Editing a nanobody against a helix and sheet on SUFU

The surface this nanobody covers is a helix, the strands beside it and a few neighboring loops, with hydrophobic side chains lying among polar and charged ones. It belongs to Suppressor of fused protein (SUFU) from an unclassified Caulobacter, and the sequence may be just one domain of that protein. Every structure and every effect on binding described here is computed, not measured.

The target: MRGWFGGKPAPEVETVKTYALHDLYPVLIPKAFAATGSWIGPVEALEVDGLDLSWGVRGAANWLDYLNHDMVASWEGQGADWRAAATANLARMAATRPWSGELRDDDGRMILVVFLHDDGLGPSRLMIPGLLDDVFPDGYEVAIPELTCAVAVGRVAGEEDPRAEQMVQGCFEHGTHPVSPRRYAPEVFWGL

The starting nanobody: QVQLQESGGGLVQAGGSLRLSCAASGRTSSLLVTGWFRQAPGKEREFVAAIHLIIVLSYDADSVKGRFAISRDNAKNTVYLQMNSLKPEDTAVYYCAASKSPLRPRDEGEYDYWGQGTQVTVSS

Predicted complex (target, then binder):
């Protein structure tokens, strides 16, 4: 995919791809990418170490095409609420596999869930309000130790299982794009 | 230090079954994933299956889906590969591998420890 800037095409012109609004998803991106000046789409600050909120469009040939301002202008000119559409698309996509793996105690109580999906939207699922409400009735914290890995951690009888921190540290220490082992309240992800 | 020992390989007729075992010893508490890879003569080593050791999550290659099943017994520090409906093209040296990373278990580069391999030969 070729970016457009200033309305001047490069010497070789590719066919412009058209993306449907139903293929738009919220994504977490490294703050360093947002800071480069070559990121040409919307970015919103997130109170999470090392990450900002942006949006991507899933296509067969281009897994992560960034939402650019021309697409935004087009959809807003048609009266579309593209942020709400992206959140709805994520919730619809996540319905069949809301998390990728889990650990329960002997009584069936959830100790942790992990988001290690192969679809590039694993950690994005944290932005779905209520996804884990019934999973952790006593509350939970989340971490994004690595760009492709998120962990939600509960407590049983006020205690966190040490294997939860083992999972967080495993992703952080051995990940290709480490972010932070810090924990957050899940609400930090719901202010799209 | 972690040592991995495969067992259960051998000669079997097409359509038959084998169960491979991978026993881990040493400092195994840091391990998060165990995987199986195979290498046929003249071919590159390829992913077969993997299982997480803490969480409930596993993976298999498309070429073995529905025929092979990976499982674990954490009390024995052992992972099993049940191989059913074996075909001559399953003939290979099968390697057990273990990783401290929960990430990308299909990628052989993610694995820190490797066994010596066990031969599986499937005859017509």
């Amino acid at each position: 995919m070729r970016g457009w800037f200033g309305g001047k095409p490069a010497p070789e012109v590719e066919t412009v791809k058209t993306y449907a609004l139903h293929d738009l998803y919220p994504v977490l991106i490294p703050k360093a990418f947002a800071a480069t000046g070559s990121w040409i789409g919307p970015v919103e600050a997130l109170e999470v170490d090392g990450l900002d909120l942006s949006w991507g469009v899933r296509g067969a040939a281009n897994w992560l095409d960034y939402l650019n301002h021309d697409m935004v202008a087009s959809w807003e000119g048609q009266g579309a609420d593209w942020r709400a559409a992206a959140t709805a698309n994520l919730a619809r996509m996540a319905a069949t596999r809301p998390w990728s793996g889990e650990l329960r105690d002997d009584d069936g109580r959830m100790i942790l869930v992990v988001f290690l999906h192969d679809d590039g939207l694993g950690p994005s699922r944290l932005m779905i309000p209520g996804l884990l409400d019934d999973v952790f009735p006593d509350g939970y914290e989340v971490a994004i130790p690595e760009l492709t890995c998120a962990v939600a951690v509960g407590r049983v009888a006020g205690e966190e299982d040490p294997r939860a921190e083992q999972m967080v540290q495993g992703c952080f220490e051995h990940g290709t794009h480490p972010v932070s082992p810090r924990r957050y309240a899940p609400e930090v992800f719901w202010g799209l | 230090q972690v040592q991995l020992q495969e067992s259960g390989g051998g000669l079997v007729q097409a359509g038959g079954s084998l169960r491979l075992s991978c026993a881990a010893s040493g400092r195994t508490s840091s391990l998060l994933v165990t995987g199986w890879f195979r290498q046929a003569p003249g071919k590159e080593r390829e992913f077969v299956a993997a299982i997480h050791l803490i969480i409930v999550l596993s993976y298999d290659a498309d070429s073995v889906k529905g025929r092979f099943a990976i499982s674990r017994d954490n009390a024995k520090n052992t992972v099993y590969l049940q191989m059913n409906s074996l075909k001559p093209e399953d003939t290979a040296v099968y390697y057990c591998a273990a990783s401290k990373s929960p990430l990308r278990p299909r990628d052989e580069g993610e694995y820190d420890y490797w066994g010596q391999g066990t031969q599986v030969t499937v005859s017509s």

Residues are numbered sequentially along each chain, without an antibody numbering scheme. Each mutant is made from, and compared with, the best design so far, called the incumbent.

Is predicted binding lower or higher after P102Y, in the binder's CDR3? Much lower. The proline rests against the target's helix at M167, G170 and C171, whereas the tyrosine mutant cannot be placed reliably. Glycine lets a neighbor come very close to a helix, and the compact proline probably exploits that while also stiffening its own loop.

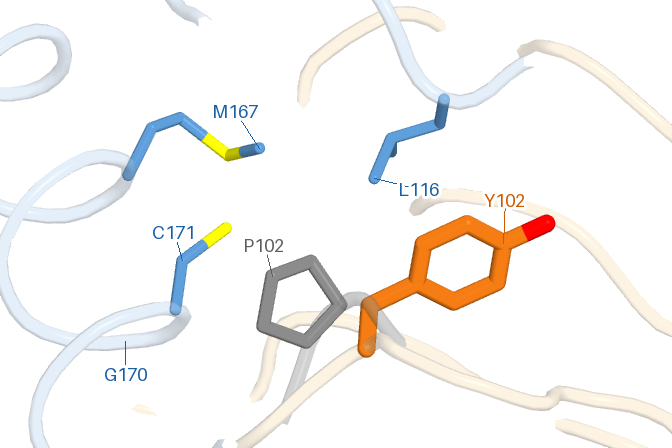
P102Y laid onto the earlier pose near target M167, G170 and C171, with the old side chain gray, the new one orange and target residues blue. Here and below, any dashes link polar atoms that lie close in one sampled model; only those that persist from model to model count as bonds in the text.

Is the computed effect of R104N, also in CDR3, positive, negative or null? Negative. The arginine hydrogen bonds to target T176, which the shorter asparagine only grazes. Binder L57 and L103 pick up contacts with target L116 and G175, respectively, but these apparently do not make up for the lost reach.

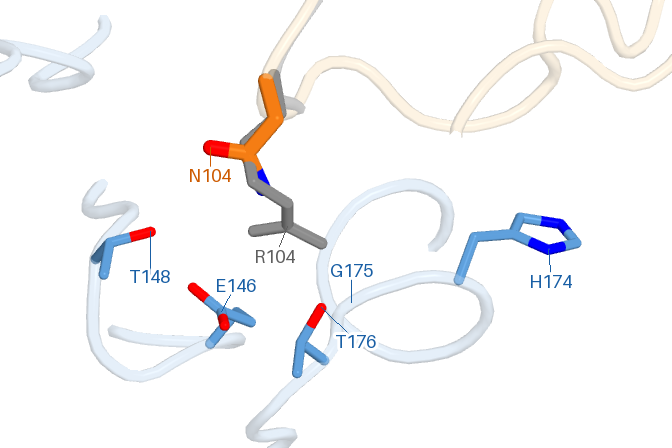
R104N with target H174, G175 and T176.

Is L32S, in CDR1, bad news for predicted binding? Yes, it suffers badly. The leucine lies against Q166 on the target's helix. With serine the pose shifts: residue 32 hydrogen bonds to target H177 instead, and binder K100 loses its contact with target H174. A side chain this small may be unable to hold the loop against the helix.

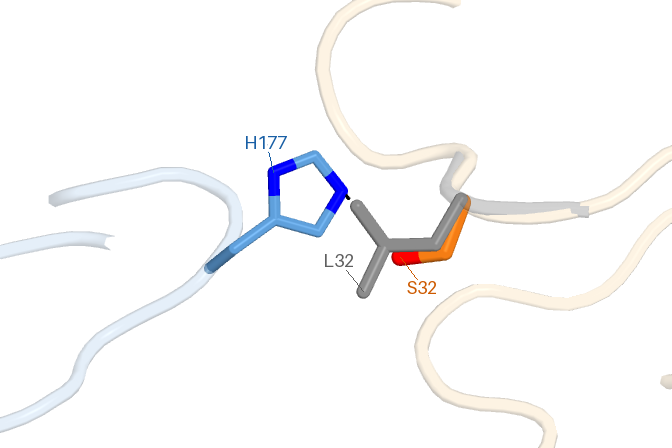
L32S with target H177, the old binder laid onto the new pose.

How does L31T/L57P, spanning CDR1 and CDR2, fare against the incumbent in the prediction? Far worse. Residue 31 only brushes target Q166 before and after. Binder L57 sits against S100 on a target strand, while proline merely skims S100 and G101. In CDR3, P102 loses target G170, and L103 trades target C171 for G175. Proline's shorter reach and constrained backbone make it the likelier culprit, though the edits are not tested apart.

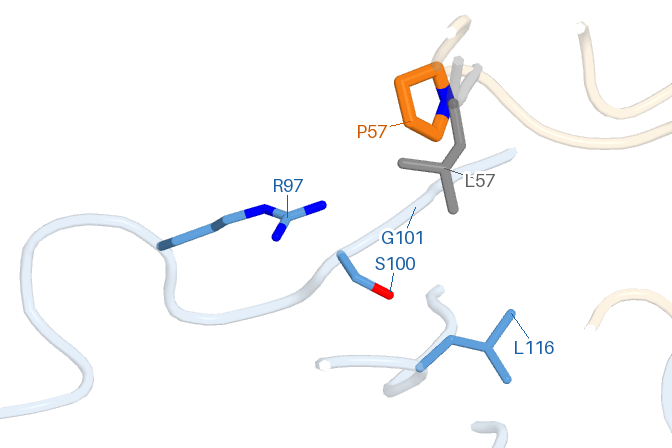
L57P with target S100, G101 and L116.

Is the CDR1 mutant S30R/L31R expected to bind worse? Yes, much worse. Both original residues make only glancing contact with target Q166, yet the mutant has no dependable pose. The old contacts do not explain this. Adjacent long, positive side chains might disturb the loop, but neither can be singled out.

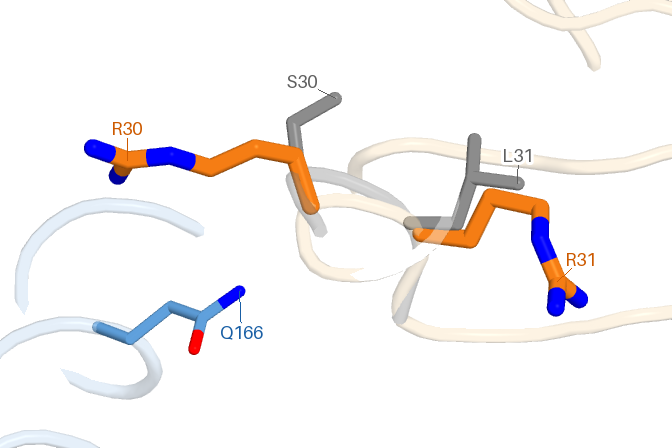
S30R/L31R laid onto the earlier pose beside target Q166.

True or false: I54W, in CDR2, makes the nanobody a weaker predicted binder. True, and by a wide margin. Tryptophan lies against target R163 and Q166 just as isoleucine does, so the contacts offer no explanation. The large ring may simply fit poorly beside these polar helix residues.

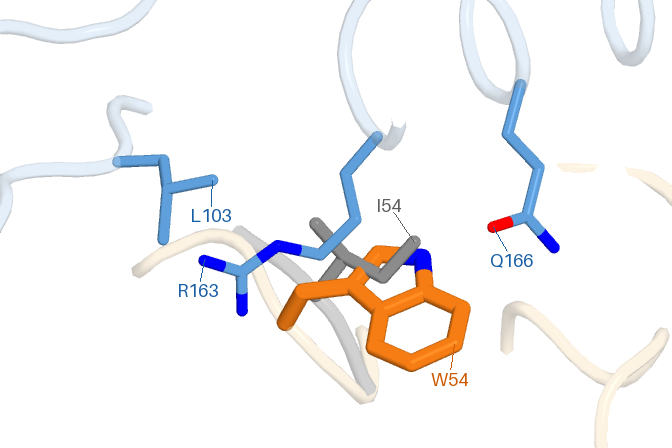
I54W with target L103, R163 and Q166.

Does modelled binding go down or up with I55L, the next residue in CDR2? Far down. Isoleucine nestles among target E102, V114 and M167, where the strands meet the helix, and the leucine mutant finds no convincing placement. The two side chains are equally large and similarly hydrophobic, which suggests that the position of the branch matters here.

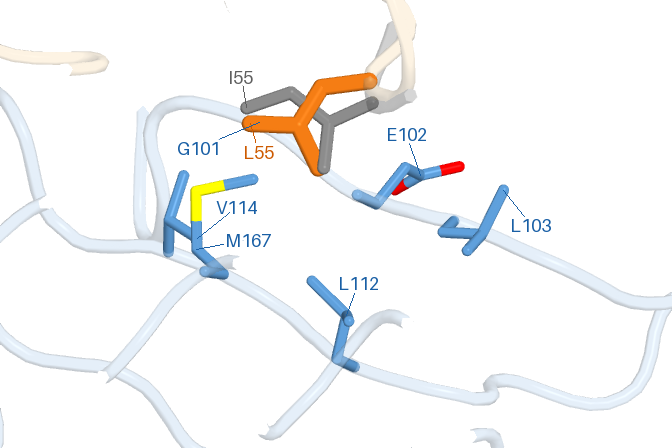
I55L with target E102, V114 and M167.

Is the effect of I54L/S101Q, in CDR2 and CDR3, on predicted affinity positive, negative or null? Strongly negative. In the incumbent, I54 leans on target R163 and Q166, and S101 on target H174. The mutant's pose is too uncertain to read. Either the reshaped side chain at 54 or the longer one at 101 could be responsible.

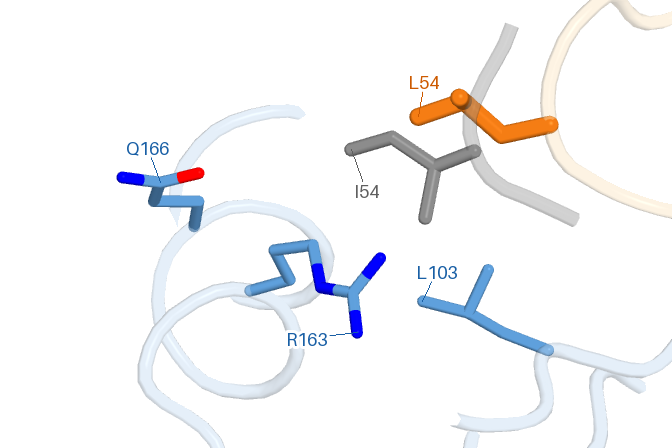
I54L with target L103, R163 and Q166.

Should L57V, in CDR2, count as bad news for computed binding? Yes, very bad. Leucine reaches target S100, but with valine the complex cannot be modelled with confidence. Valine is shorter and branches right beside the backbone, so it may fail to lie across the strand in the same way.

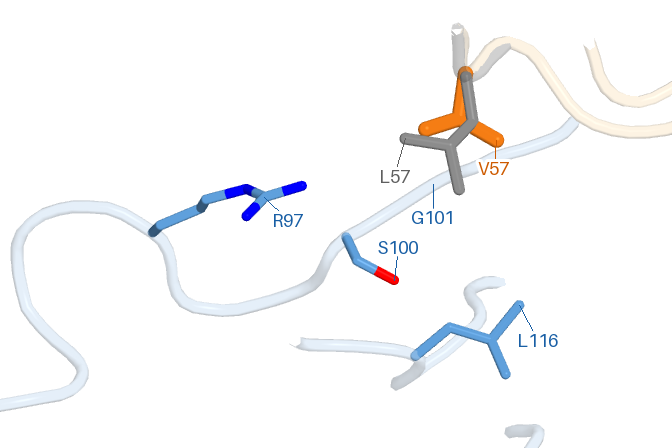
L57V with target S100, G101 and L116.

How is L32H/I54D, in CDR1 and CDR2, predicted to fare against the incumbent? Better, and it becomes the new incumbent. Residue 32 moves its contact from target Q166 to M167. At 54, isoleucine's packing against target R163 and Q166 gives way to an aspartate that only lightly touches target L103, R163 and M167. Elsewhere, binder L57 adds target G101 and L116, and K100 gains a backbone hydrogen bond to target H174, while S29 loses its own to Q166. The binder seems to settle a little differently, and this mutant alone cannot divide the credit between the edits.

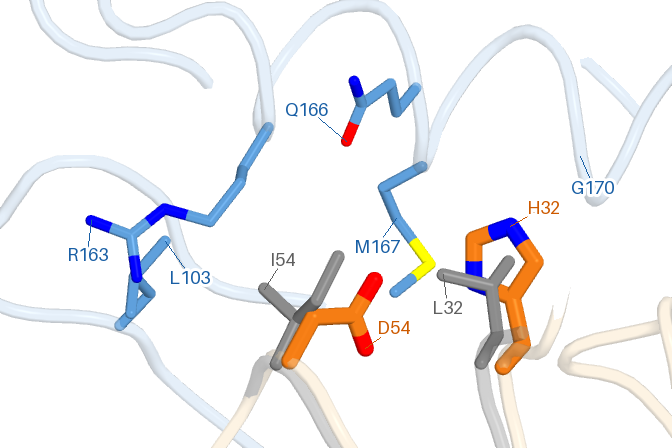
L32H/I54D with target L103, R163, Q166 and M167.

Is H52S, in CDR2, going to lower predicted binding? Yes, sharply. The histidine is only at the fringe of target L116 and M167. Serine keeps no lasting contact with the target, although binder I55 gains one with target L103. So faint a lost contact hardly explains the drop, and the ring may instead fill space or support the surrounding loops.

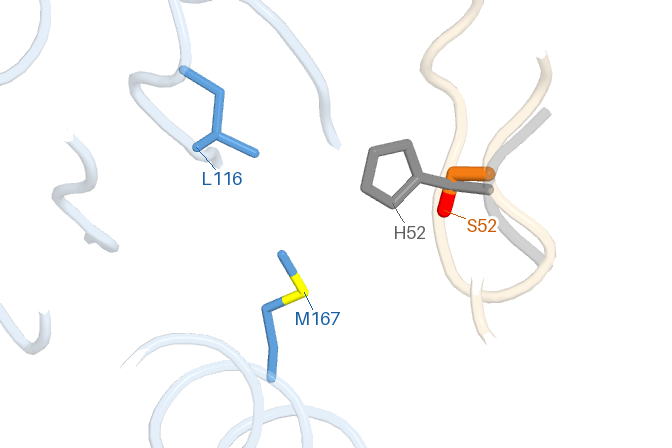
H52S with target L116 and M167.

True or false: V56D, also in CDR2, weakens modelled binding. True, severely, and no trustworthy pose emerges. The valine's backbone hydrogen bonds to the backbone of target E102, as paired strands do. Aspartate could make that bond in principle, but it favors strand geometry less and would bring a negative charge close to the glutamate.

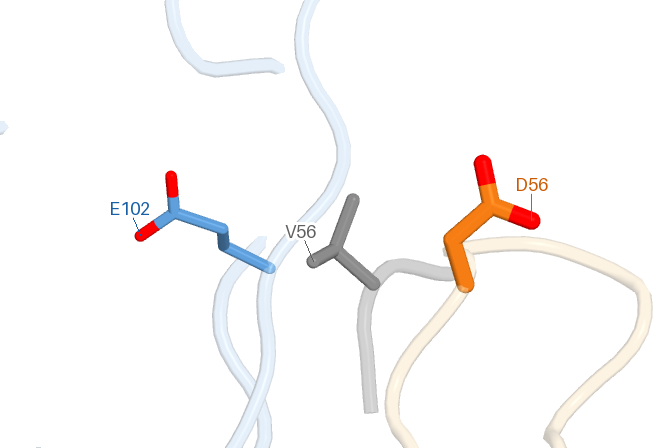
V56D laid onto the earlier pose beside target E102.

Is expected binding lower or higher after P102N, in CDR3? Much lower. Proline's fit against target M167, G170 and C171 gives way to a complex with no well-defined pose. Asparagine is far smaller than the tyrosine tried here earlier, so bulk alone is unlikely to explain both results. The site seems to favor proline's rigid, nonpolar ring.

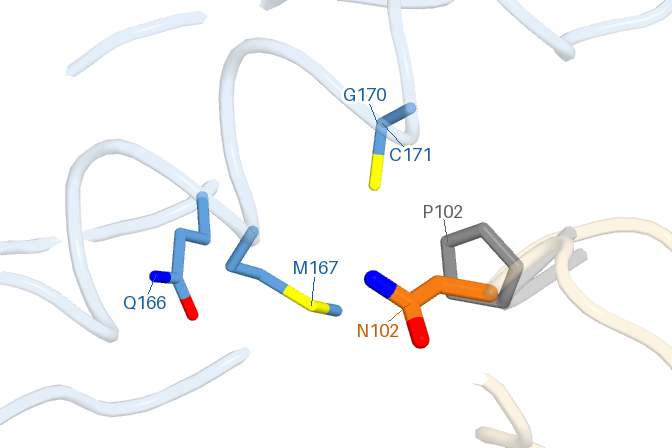
P102N with target M167, G170 and C171.

Does D54N, in CDR2, have a positive, negative or null effect on predicted affinity? Positive, and this mutant takes over as the incumbent. Where aspartate only skirts target L103, R163 and M167, asparagine settles against R163. Binder H32 adds target Q166, while binder L103 loses target C149. A negative charge might look ideal near arginine, but the aspartate shows no salt bridge, and a neutral amide probably costs less to shield from water.

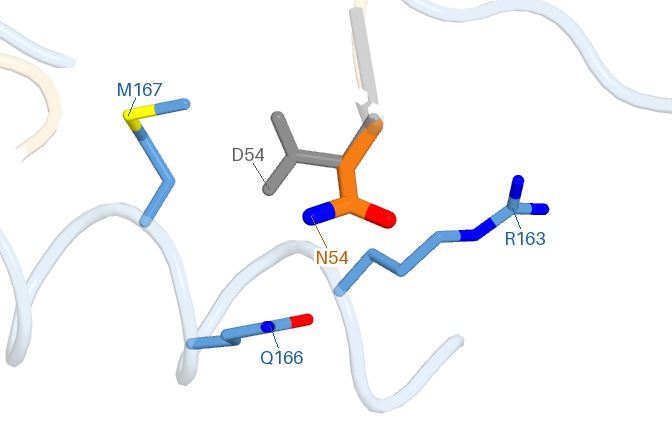
D54N with target R163, Q166 and M167.

Is H32L, which restores the original CDR1 residue, bad news for modelled binding? Yes, it falls. Histidine covers both Q166 and M167 of the target, whereas leucine keeps only Q166. Binder N54 gains a hydrogen bond to Q166, apparently without compensating. This comparison isolates position 32: with N54 present, histidine is preferred, perhaps because its flat, partly polar ring suits both a glutamine and a methionine.

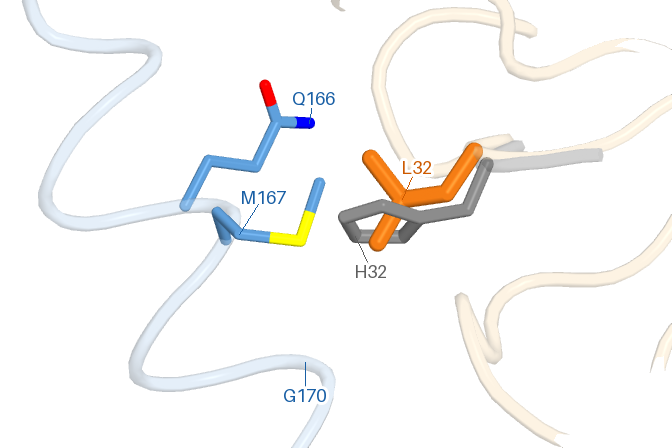
H32L with target Q166, M167 and G170.

How does L57I, in CDR2, compare with the incumbent in computed binding? It fares worse. Leucine spans target S100, G101 and L116, but isoleucine retains only S100, and the salt bridge from binder R106 to target D118 disappears too. Together with the valine result, this suggests that branching next to the backbone suits the position poorly.

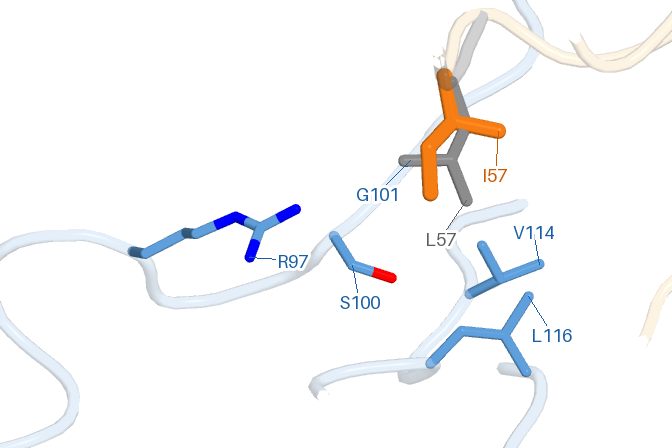
L57I with target S100, G101 and L116.

Is the CDR3 mutant K100L predicted to bind worse? No, about equally, and the incumbent stays. Lysine and leucine both hydrogen bond to target H174 through the backbone, which plausibly explains why the side chain can change with so little effect.

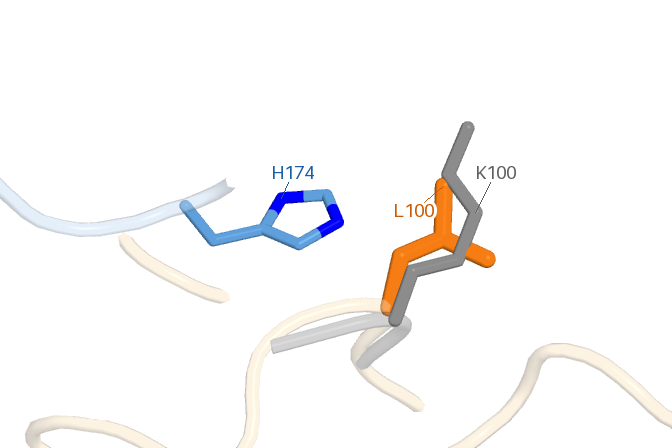
K100L with target H174.

The best design overall is the starting nanobody with L32H/I54N, reached by way of aspartate at 54. It is predicted to bind better than the start, and its interface is modelled with confidence.

Its sequence: QVQLQESGGGLVQAGGSLRLSCAASGRTSSLHVTGWFRQAPGKEREFVAAIHLNIVLSYDADSVKGRFAISRDNAKNTVYLQMNSLKPEDTAVYYCAASKSPLRPRDEGEYDYWGQGTQVTVSS

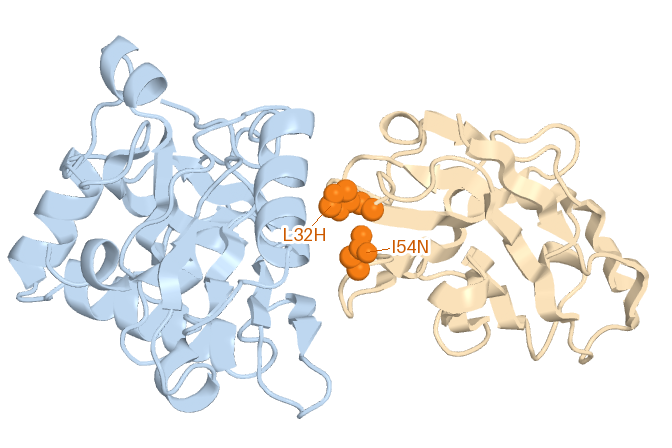
The whole final complex, with the target pale blue, the binder pale orange and the side chains that differ from the start as orange spheres.

Along the target's helix, the predictions favor binder histidine at 32 against Q166 and M167, neutral asparagine at 54 against R163, and proline at 102 against M167, G170 and C171. On the strands they favor precise hydrophobic shapes: isoleucine at 55 against V114 and M167, valine at 56 paired with E102, and leucine at 57 across S100, G101 and L116. They also favor keeping the histidine at 52 and a long arginine at 104 to reach target T176. Binder L103, against target E146 and C171, and R106, paired with target D118, contribute contacts but are not varied. Position 100 works through its backbone and accepts lysine or leucine.

The predictions argue against serine at binder position 32 or 52, tryptophan at 54, an acid at 56, tyrosine or asparagine at 102, and arginines at 30 and 31 together. Even swaps among leucine, isoleucine and valine are costly at 55 and 57, where this target appears to care about shape as well as hydrophobicity.